Engineer: What surface does the binder cover?

Analyst: A helix and the neighbouring strand region of a DUF1330 domain-containing protein from a Dehalococcoidia bacterium. Every structure and binding change here is computed rather than measured.

Engineer: The target sequence is: MAAYVLAQGRVEDREKLNQYLAGAGATLAPHNAKVLAFTEDPEVVEGEVPNNRFVLIEFPDVEMARAWYNSDGYAAVRGLRIESTPGTLVILEGMG

The starting 82-residue minibinder is: QNLEEKIEKAMRLLQYLVREFRKSKDEELKKIVINFVKSFIRFLEQARREAEEDDGPDEELEGYIDFYLEIAEQYLRIIEKQ

The predicted pose of the binder on its target:
């Protein structure tokens, strides 16, 4: 059953974010991850949204999403995302 | 000016063009989007080769480029079906 990572935040340090992405990009394929959506200019339909960067990533299942998040490769760079782009990263289990 | 800025600007433009095509379904705009994303993919592939071949390969730059390359390739597949 597919799982989805939704990462969102406000970009505050572009150079540090790019360092994160450089390291994080290589972590996706080994975990069979697929970027389903990416934007830095979301359409706000309702409410006030402080975040300007959104990434939706599909994984084969929750276990793979957790393995990715806790992998050595991602762990080495995830602090850069948190520091550069404060926000949230959540795992959503698909309904099948 | 720098590579990352060019890639980021091109991605924003690509996403704008895709949005406009989806709103209008204009066949001429579809051709423009397809040509743009194909050119963007070629640009990314060249940048990827340069990052691989430089003295002291830049694995971080490779990963950065691969993120955008995967997205651009997805857009091409999706738009060609639409």
């Amino acid at each position: 059953m597919a799982a989805y990572v939704l990462a969102q935040g406000r970009v505050e340090d572009r150079e540090k974010l790019n360092q994160y992405l450089a390291g994080a990009g290589a972590t996706l394929a080994p975990h069979n991850a697929k970027v389903l959506a990416f934007t830095e200019d979301p359409e706000v339909v309702e409410g006030e949204v402080p975040n300007n960067r959104f990434v939706l990533i599909e994984f084969p299942d929750v276990e793979m999403a957790r393995a990715w998040y806790n992998s050595d490769g991602y762990a080495a760079v995830r602090g850069l995302r948190i520091e550069s782009t404060p926000g949230t990263l959540v795992i959503l289990e698909g309904m099948g | 000016q720098n590579l990352e800025e060019k890639i980021e600007k091109a991605m924003r433009l690509l996403q704008y063009l895709v949005r406009e095509f989806r709103k209008s379904k204009d066949e001429e705009l579809k051709k423009i989007v397809i040509n743009f994303v194909k050119s963007f993919i070629r640009f990314l592939e060249q940048a990827r080769r340069e990052a691989e071949e430089d003295d002291g390969p830049d694995e971080e730059l490779e990963g950065y480029i691969d993120f955008y390359l995967e997205i651009a390739e997805q857009y091409l597949r999706i738009i060609e079906k639409q």

How do they meet?

Analyst: The binder's third helix lays E60, Y64, F67, Y68 and I71 across a largely hydrophobic patch around target L21, A22, V35 and F38. Binder E8, Q15 and Q74 add hydrogen bonds.

Engineer: Does E8R with F67M undermine that interface?

Analyst: No, it keeps pace in the prediction. Binder position 8 trades its hydrogen bond to target N18 for contact with the like-charged R14, while binder R12 leaves R14. Position 67 keeps target L21 but exchanges F38 for G25, and binder Q15 settles against F38. Gains and losses may cancel, and neither swap is kept.

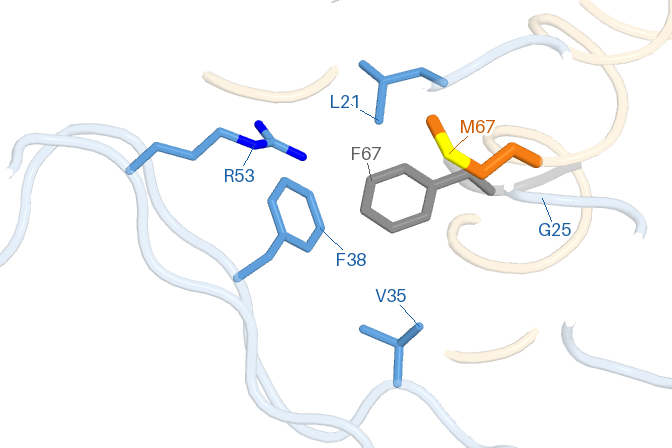
F67M near target L21, G25 and F38, with the old side chain gray, the new one orange and target residues blue. Only one of the repeated predictions is pictured each time, with dashes for its possible hydrogen bonds; the description keeps to bonds found in a majority of the models.

Engineer: So if I introduce E8N and Q15R, does binding go down?

Analyst: Yes, predicted binding drops. Both swaps replace first-helix hydrogen bonders: E8 reaches target N18, and Q15 the backbone of target F38. Shorter asparagine and longer, charged arginine may miss those partners, but the variant can't be placed reliably.

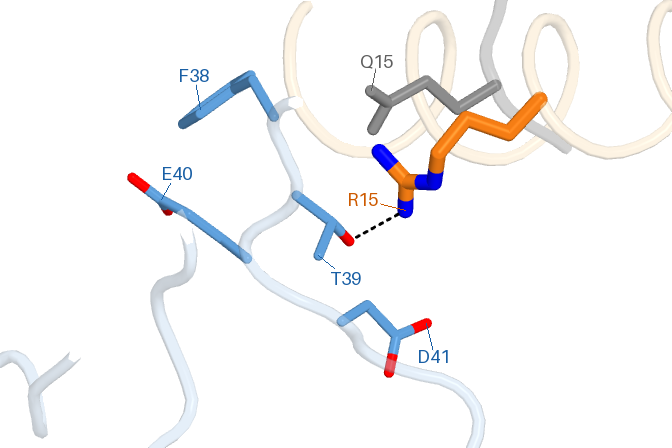
Q15R beside target F38, T39, E40 and D41.

Engineer: Is the E8Y, G63V variant going to bind worse?

Analyst: Yes, worse, as modelled, and its position is uncertain. Besides replacing the glutamate that bonds to target N18, it adds a branched side chain where binder G63 skims target L21, A22, G25 and A26. Valine may crowd that close approach.

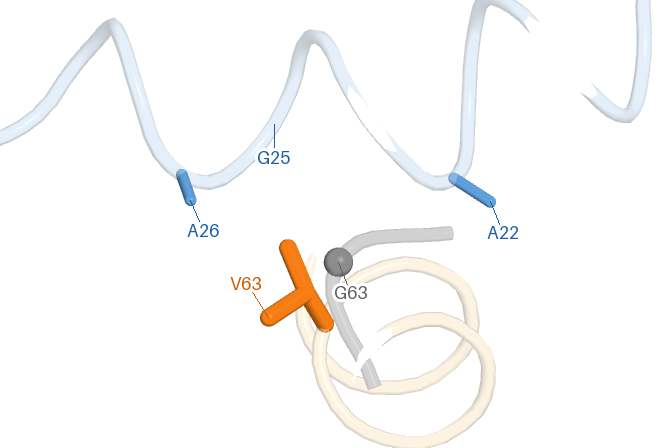
G63V facing target A22, G25 and A26.

Engineer: Is binding gained or reduced with Y68I and Q74Y?

Analyst: Reduced, by prediction. Binder Y68 rests against target F38, and Q74 hydrogen-bonds to the backbone of target V35. Losing the aromatic contact or the amide could be responsible, though no dependable arrangement emerges to show which.

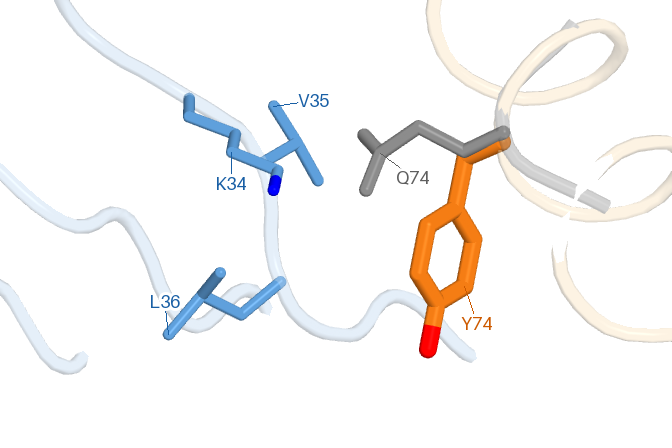
Q74Y near target K34, V35 and L36, with the variant laid onto the earlier design's pose.

Engineer: Would you expect R19K with Y64E to destabilise the complex?

Analyst: Yes, the complex is likely destabilised, and its predicted geometry is unclear. Binder R19 only grazes target D41, whereas Y64 covers target N18, L21 and A22. Glutamate plausibly suits that mostly nonpolar spot poorly, but its effect isn't isolated.

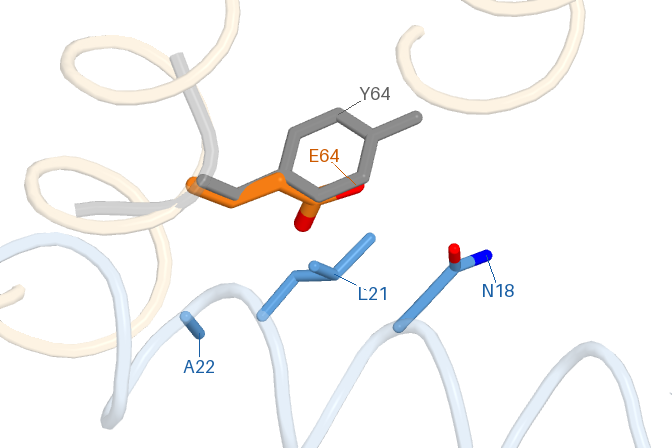
Y64E beside target N18, L21 and A22.

Engineer: Do E4D and L61F undermine what the design already does well?

Analyst: No, computed binding keeps pace. Either acid at binder position 4 just brushes target N18, and position 61 goes from faint contact with target A22 to nothing lasting. Both seem peripheral. The start remains the best design so far.

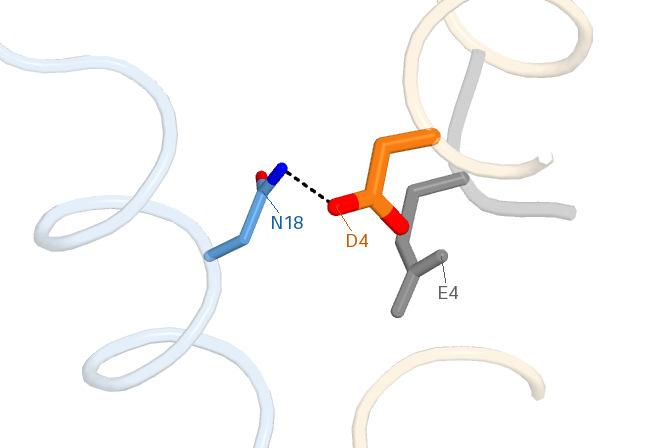
E4D near target N18.

Engineer: If I introduce E52L and E60F, does binding go down?

Analyst: No, predicted binding goes up, and both swaps carry forward. Binder position 52, on the second helix, has no lasting target contact before or after. Position 60 still lies against target A22, whose methyl group may suit a nonpolar ring better than a carboxylate. The contacts alone don't explain the gain.

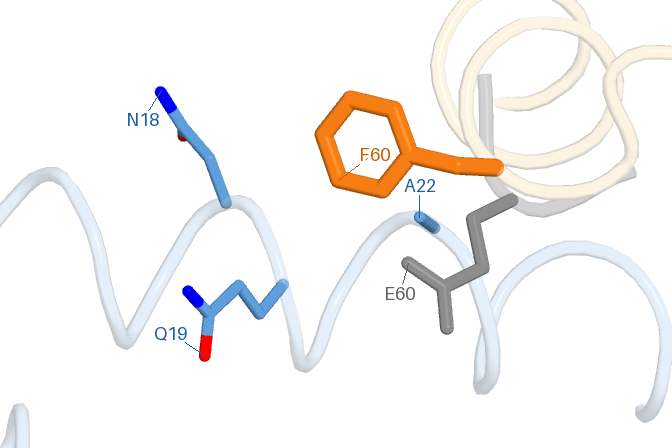
E60F beside target N18, Q19 and A22.

Engineer: Is adding R19H and G63F going to make it bind worse?

Analyst: Yes, far worse in the prediction, with no trustworthy placement. In the best design so far, binder R19 forms a salt bridge with target D41, which shorter, mostly neutral histidine would struggle to keep. A ring replacing binder G63 may also collide with the target helix.

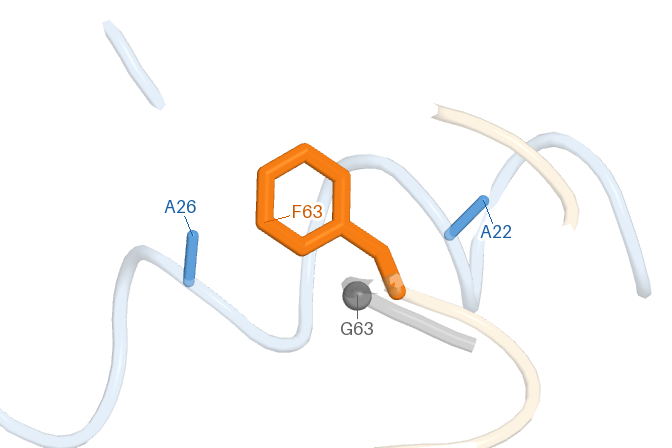
G63F facing target A22 and A26.

Engineer: Is binding gained or reduced with Q15N and Q74F?

Analyst: Greatly reduced, as computed. These binder glutamines hydrogen-bond to the target backbone at F38 and V35, respectively. The new contacts are uncertain, but asparagine may fall short, and phenylalanine's side chain can't form such a bond.

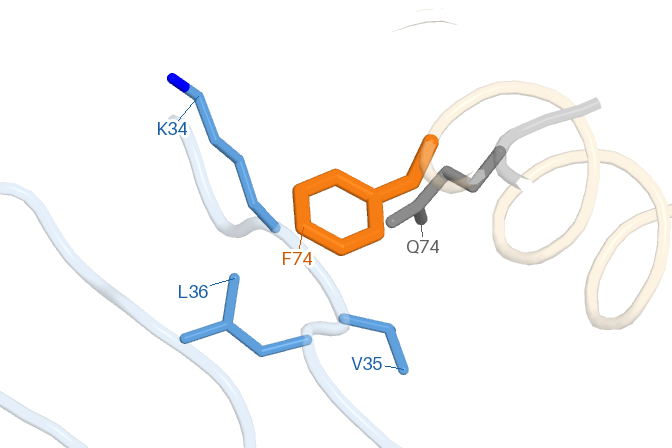
Q74F beside target K34, V35 and L36.

Engineer: Would you expect S24T with Y75F to destabilise the complex?

Analyst: Yes, it is expected to be less stable. Binder S24 has no persistent target contact, and Y75 only brushes target F38. The variant has no clear bound arrangement, and the contacts don't explain why such mild swaps hurt.

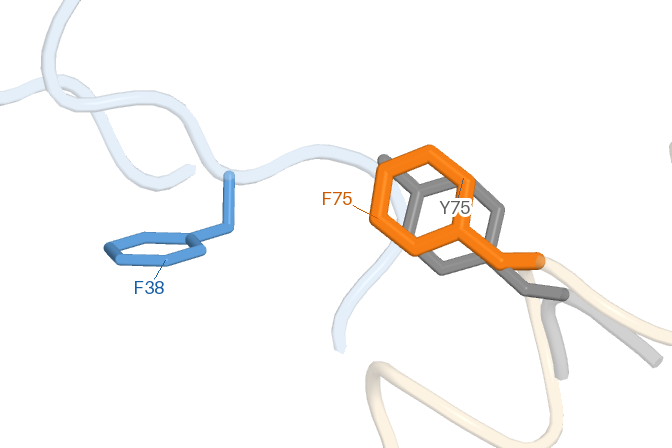
Y75F near target F38.

Engineer: Do E8I and F67I undermine the best design so far?

Analyst: Yes, severely, according to the prediction, which leaves the new interface unresolved. Isoleucine can't reproduce binder E8's hydrogen bond to target N18. At position 67, its short, branched shape may fail to span target L21 and F38 as phenylalanine does.

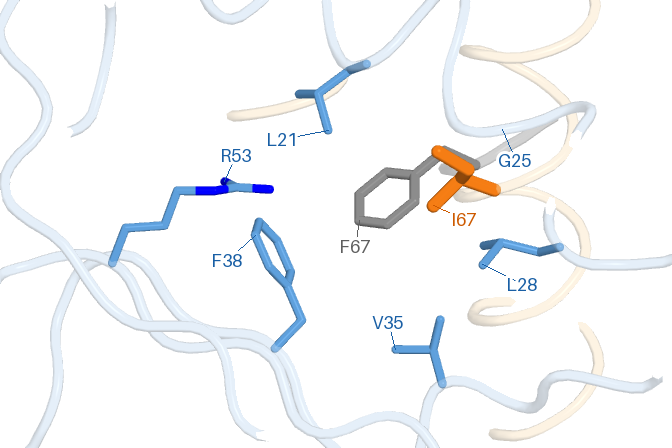
F67I among target L21, G25, L28, V35 and F38.

Engineer: So if I introduce E8Y and Q15L, does binding go down?

Analyst: Yes, modelled binding drops. The binder's hydrogen bonds to target N18 and the F38 backbone are again at stake. Leucine lacks a polar group and tyrosine holds its hydroxyl farther out, so both may be lost, though the structure is too uncertain to say.

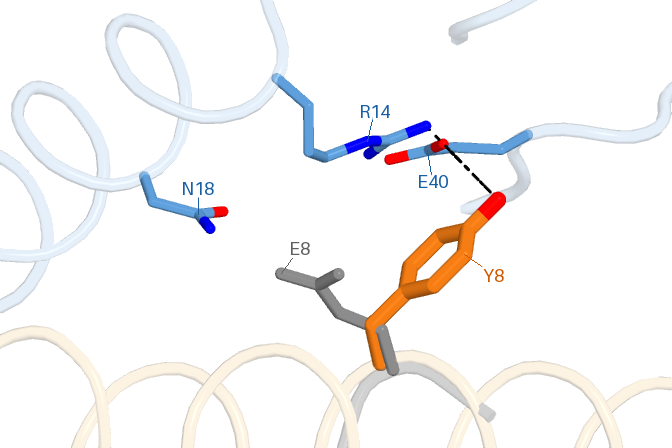
E8Y near target R14, N18 and E40.

Engineer: Is the F60Y, E70I variant going to bind worse?

Analyst: No, it is predicted to bind better, and both swaps stay. Binder Y60 covers target N18 and Q19 as well as A22. I70 rests on target G25, where E70 has no regular contact; glycine leaves a flat patch that a nonpolar side chain can cover. Binder M11 also meets target F38. The broader packing seems to outweigh Q74 losing its bond to target V35.

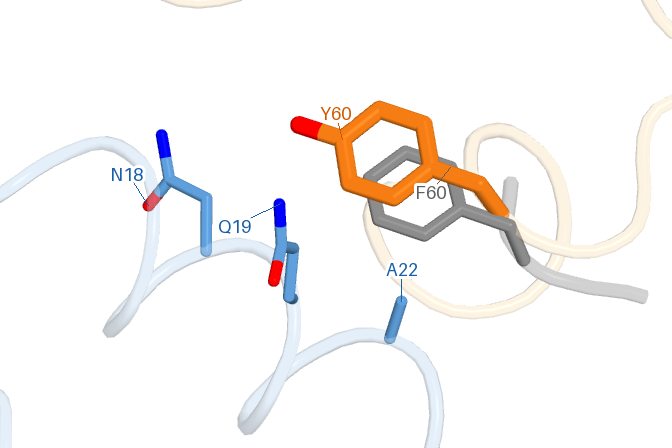
F60Y beside target N18, Q19 and A22.

Engineer: Is binding gained or reduced with F67M and I71V?

Analyst: Gained, by a large predicted margin, so both carry forward. Binder M67 retains target L21 and F38 and adds L28, while V71 keeps F38 but gives up V35. Binder Y68 regains contact with F38 as M11 loses it, and Q74 leans on target K34. Flexible methionine may fit better beside the smaller valine. F67M brings no gain alongside E8R in the starting design, so its surroundings probably matter.

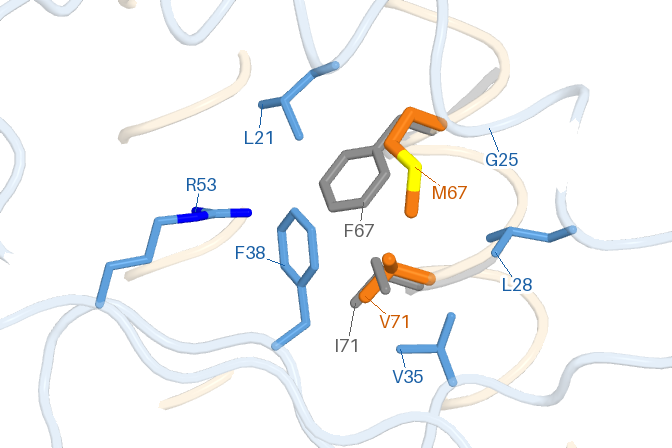
F67M and I71V among target L21, L28, V35 and F38.

Engineer: Would you expect Y60F with Q74N to destabilise the complex?

Analyst: Yes, the modelled complex is less stable. Binder F60 touches the same target N18, Q19 and A22 as tyrosine. N74 trades contact with target K34 for a hydrogen bond to the V35 backbone, and binder M67 loses target L28. The restored bond may not repay the lost packing, though the missing hydroxyl could also matter.

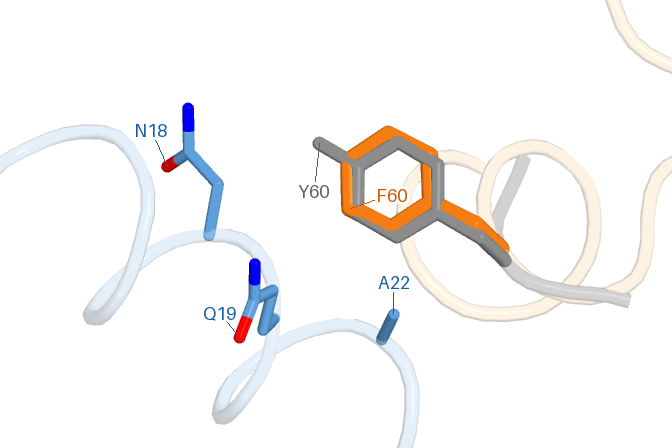
Y60F beside target N18, Q19 and A22.

Engineer: Do E4V and I70F undermine the best design so far?

Analyst: Yes, predicted binding falls sharply, with no reliable bound structure. Binder E4 merely grazes target N18, while I70 sits against target G25. A rigid ring may be too bulky there, but I can't exclude E4V.

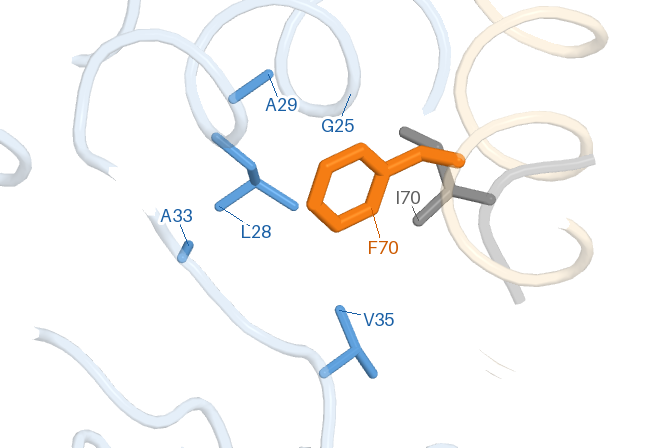
I70F near target G25, L28, A29 and V35.

Engineer: Which design is best overall?

Analyst: The one carrying E52L, E60Y, F67M, E70I and I71V. It is predicted to bind far better than the start, with a confidently modelled interface. Its sequence is: QNLEEKIEKAMRLLQYLVREFRKSKDEELKKIVINFVKSFIRFLEQARREALEDDGPDEYLEGYIDMYLIVAEQYLRIIEKQ

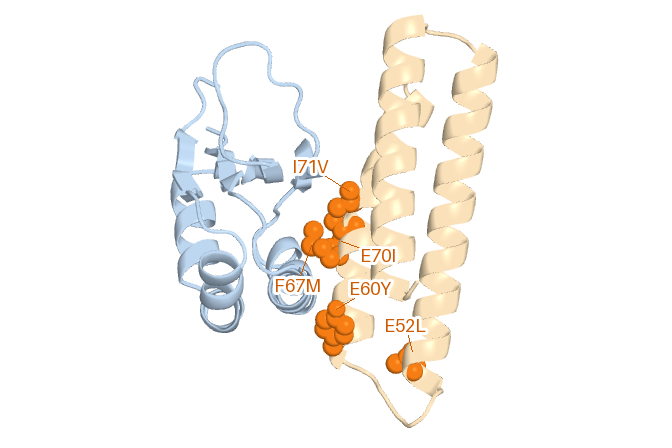
The whole final complex, with the target pale blue, the binder pale orange and side chains that differ from the start as orange spheres.

Engineer: What does this target want from a binder?

Analyst: The predictions favor close, mostly nonpolar packing along the binder's third helix. Aromatic Y60 and Y64 cover the target helix around N18 and A22. Flexible M67 spans target L21, L28 and F38, with binder Y68 and compact V71 also against F38. Aliphatic I70 covers target G25, and Q74 lies along target K34.

On the first helix, they favor polar side chains with reach: E8 for target N18, Q15 for the F38 backbone and R19 for D41. They disfavor variants that enlarge binder G63, put glutamate at 64, isoleucine at 67 or 68, or a ring at 70, or replace Q15, R19 or Q74. Because the swaps come in pairs, each single-position preference remains an inference.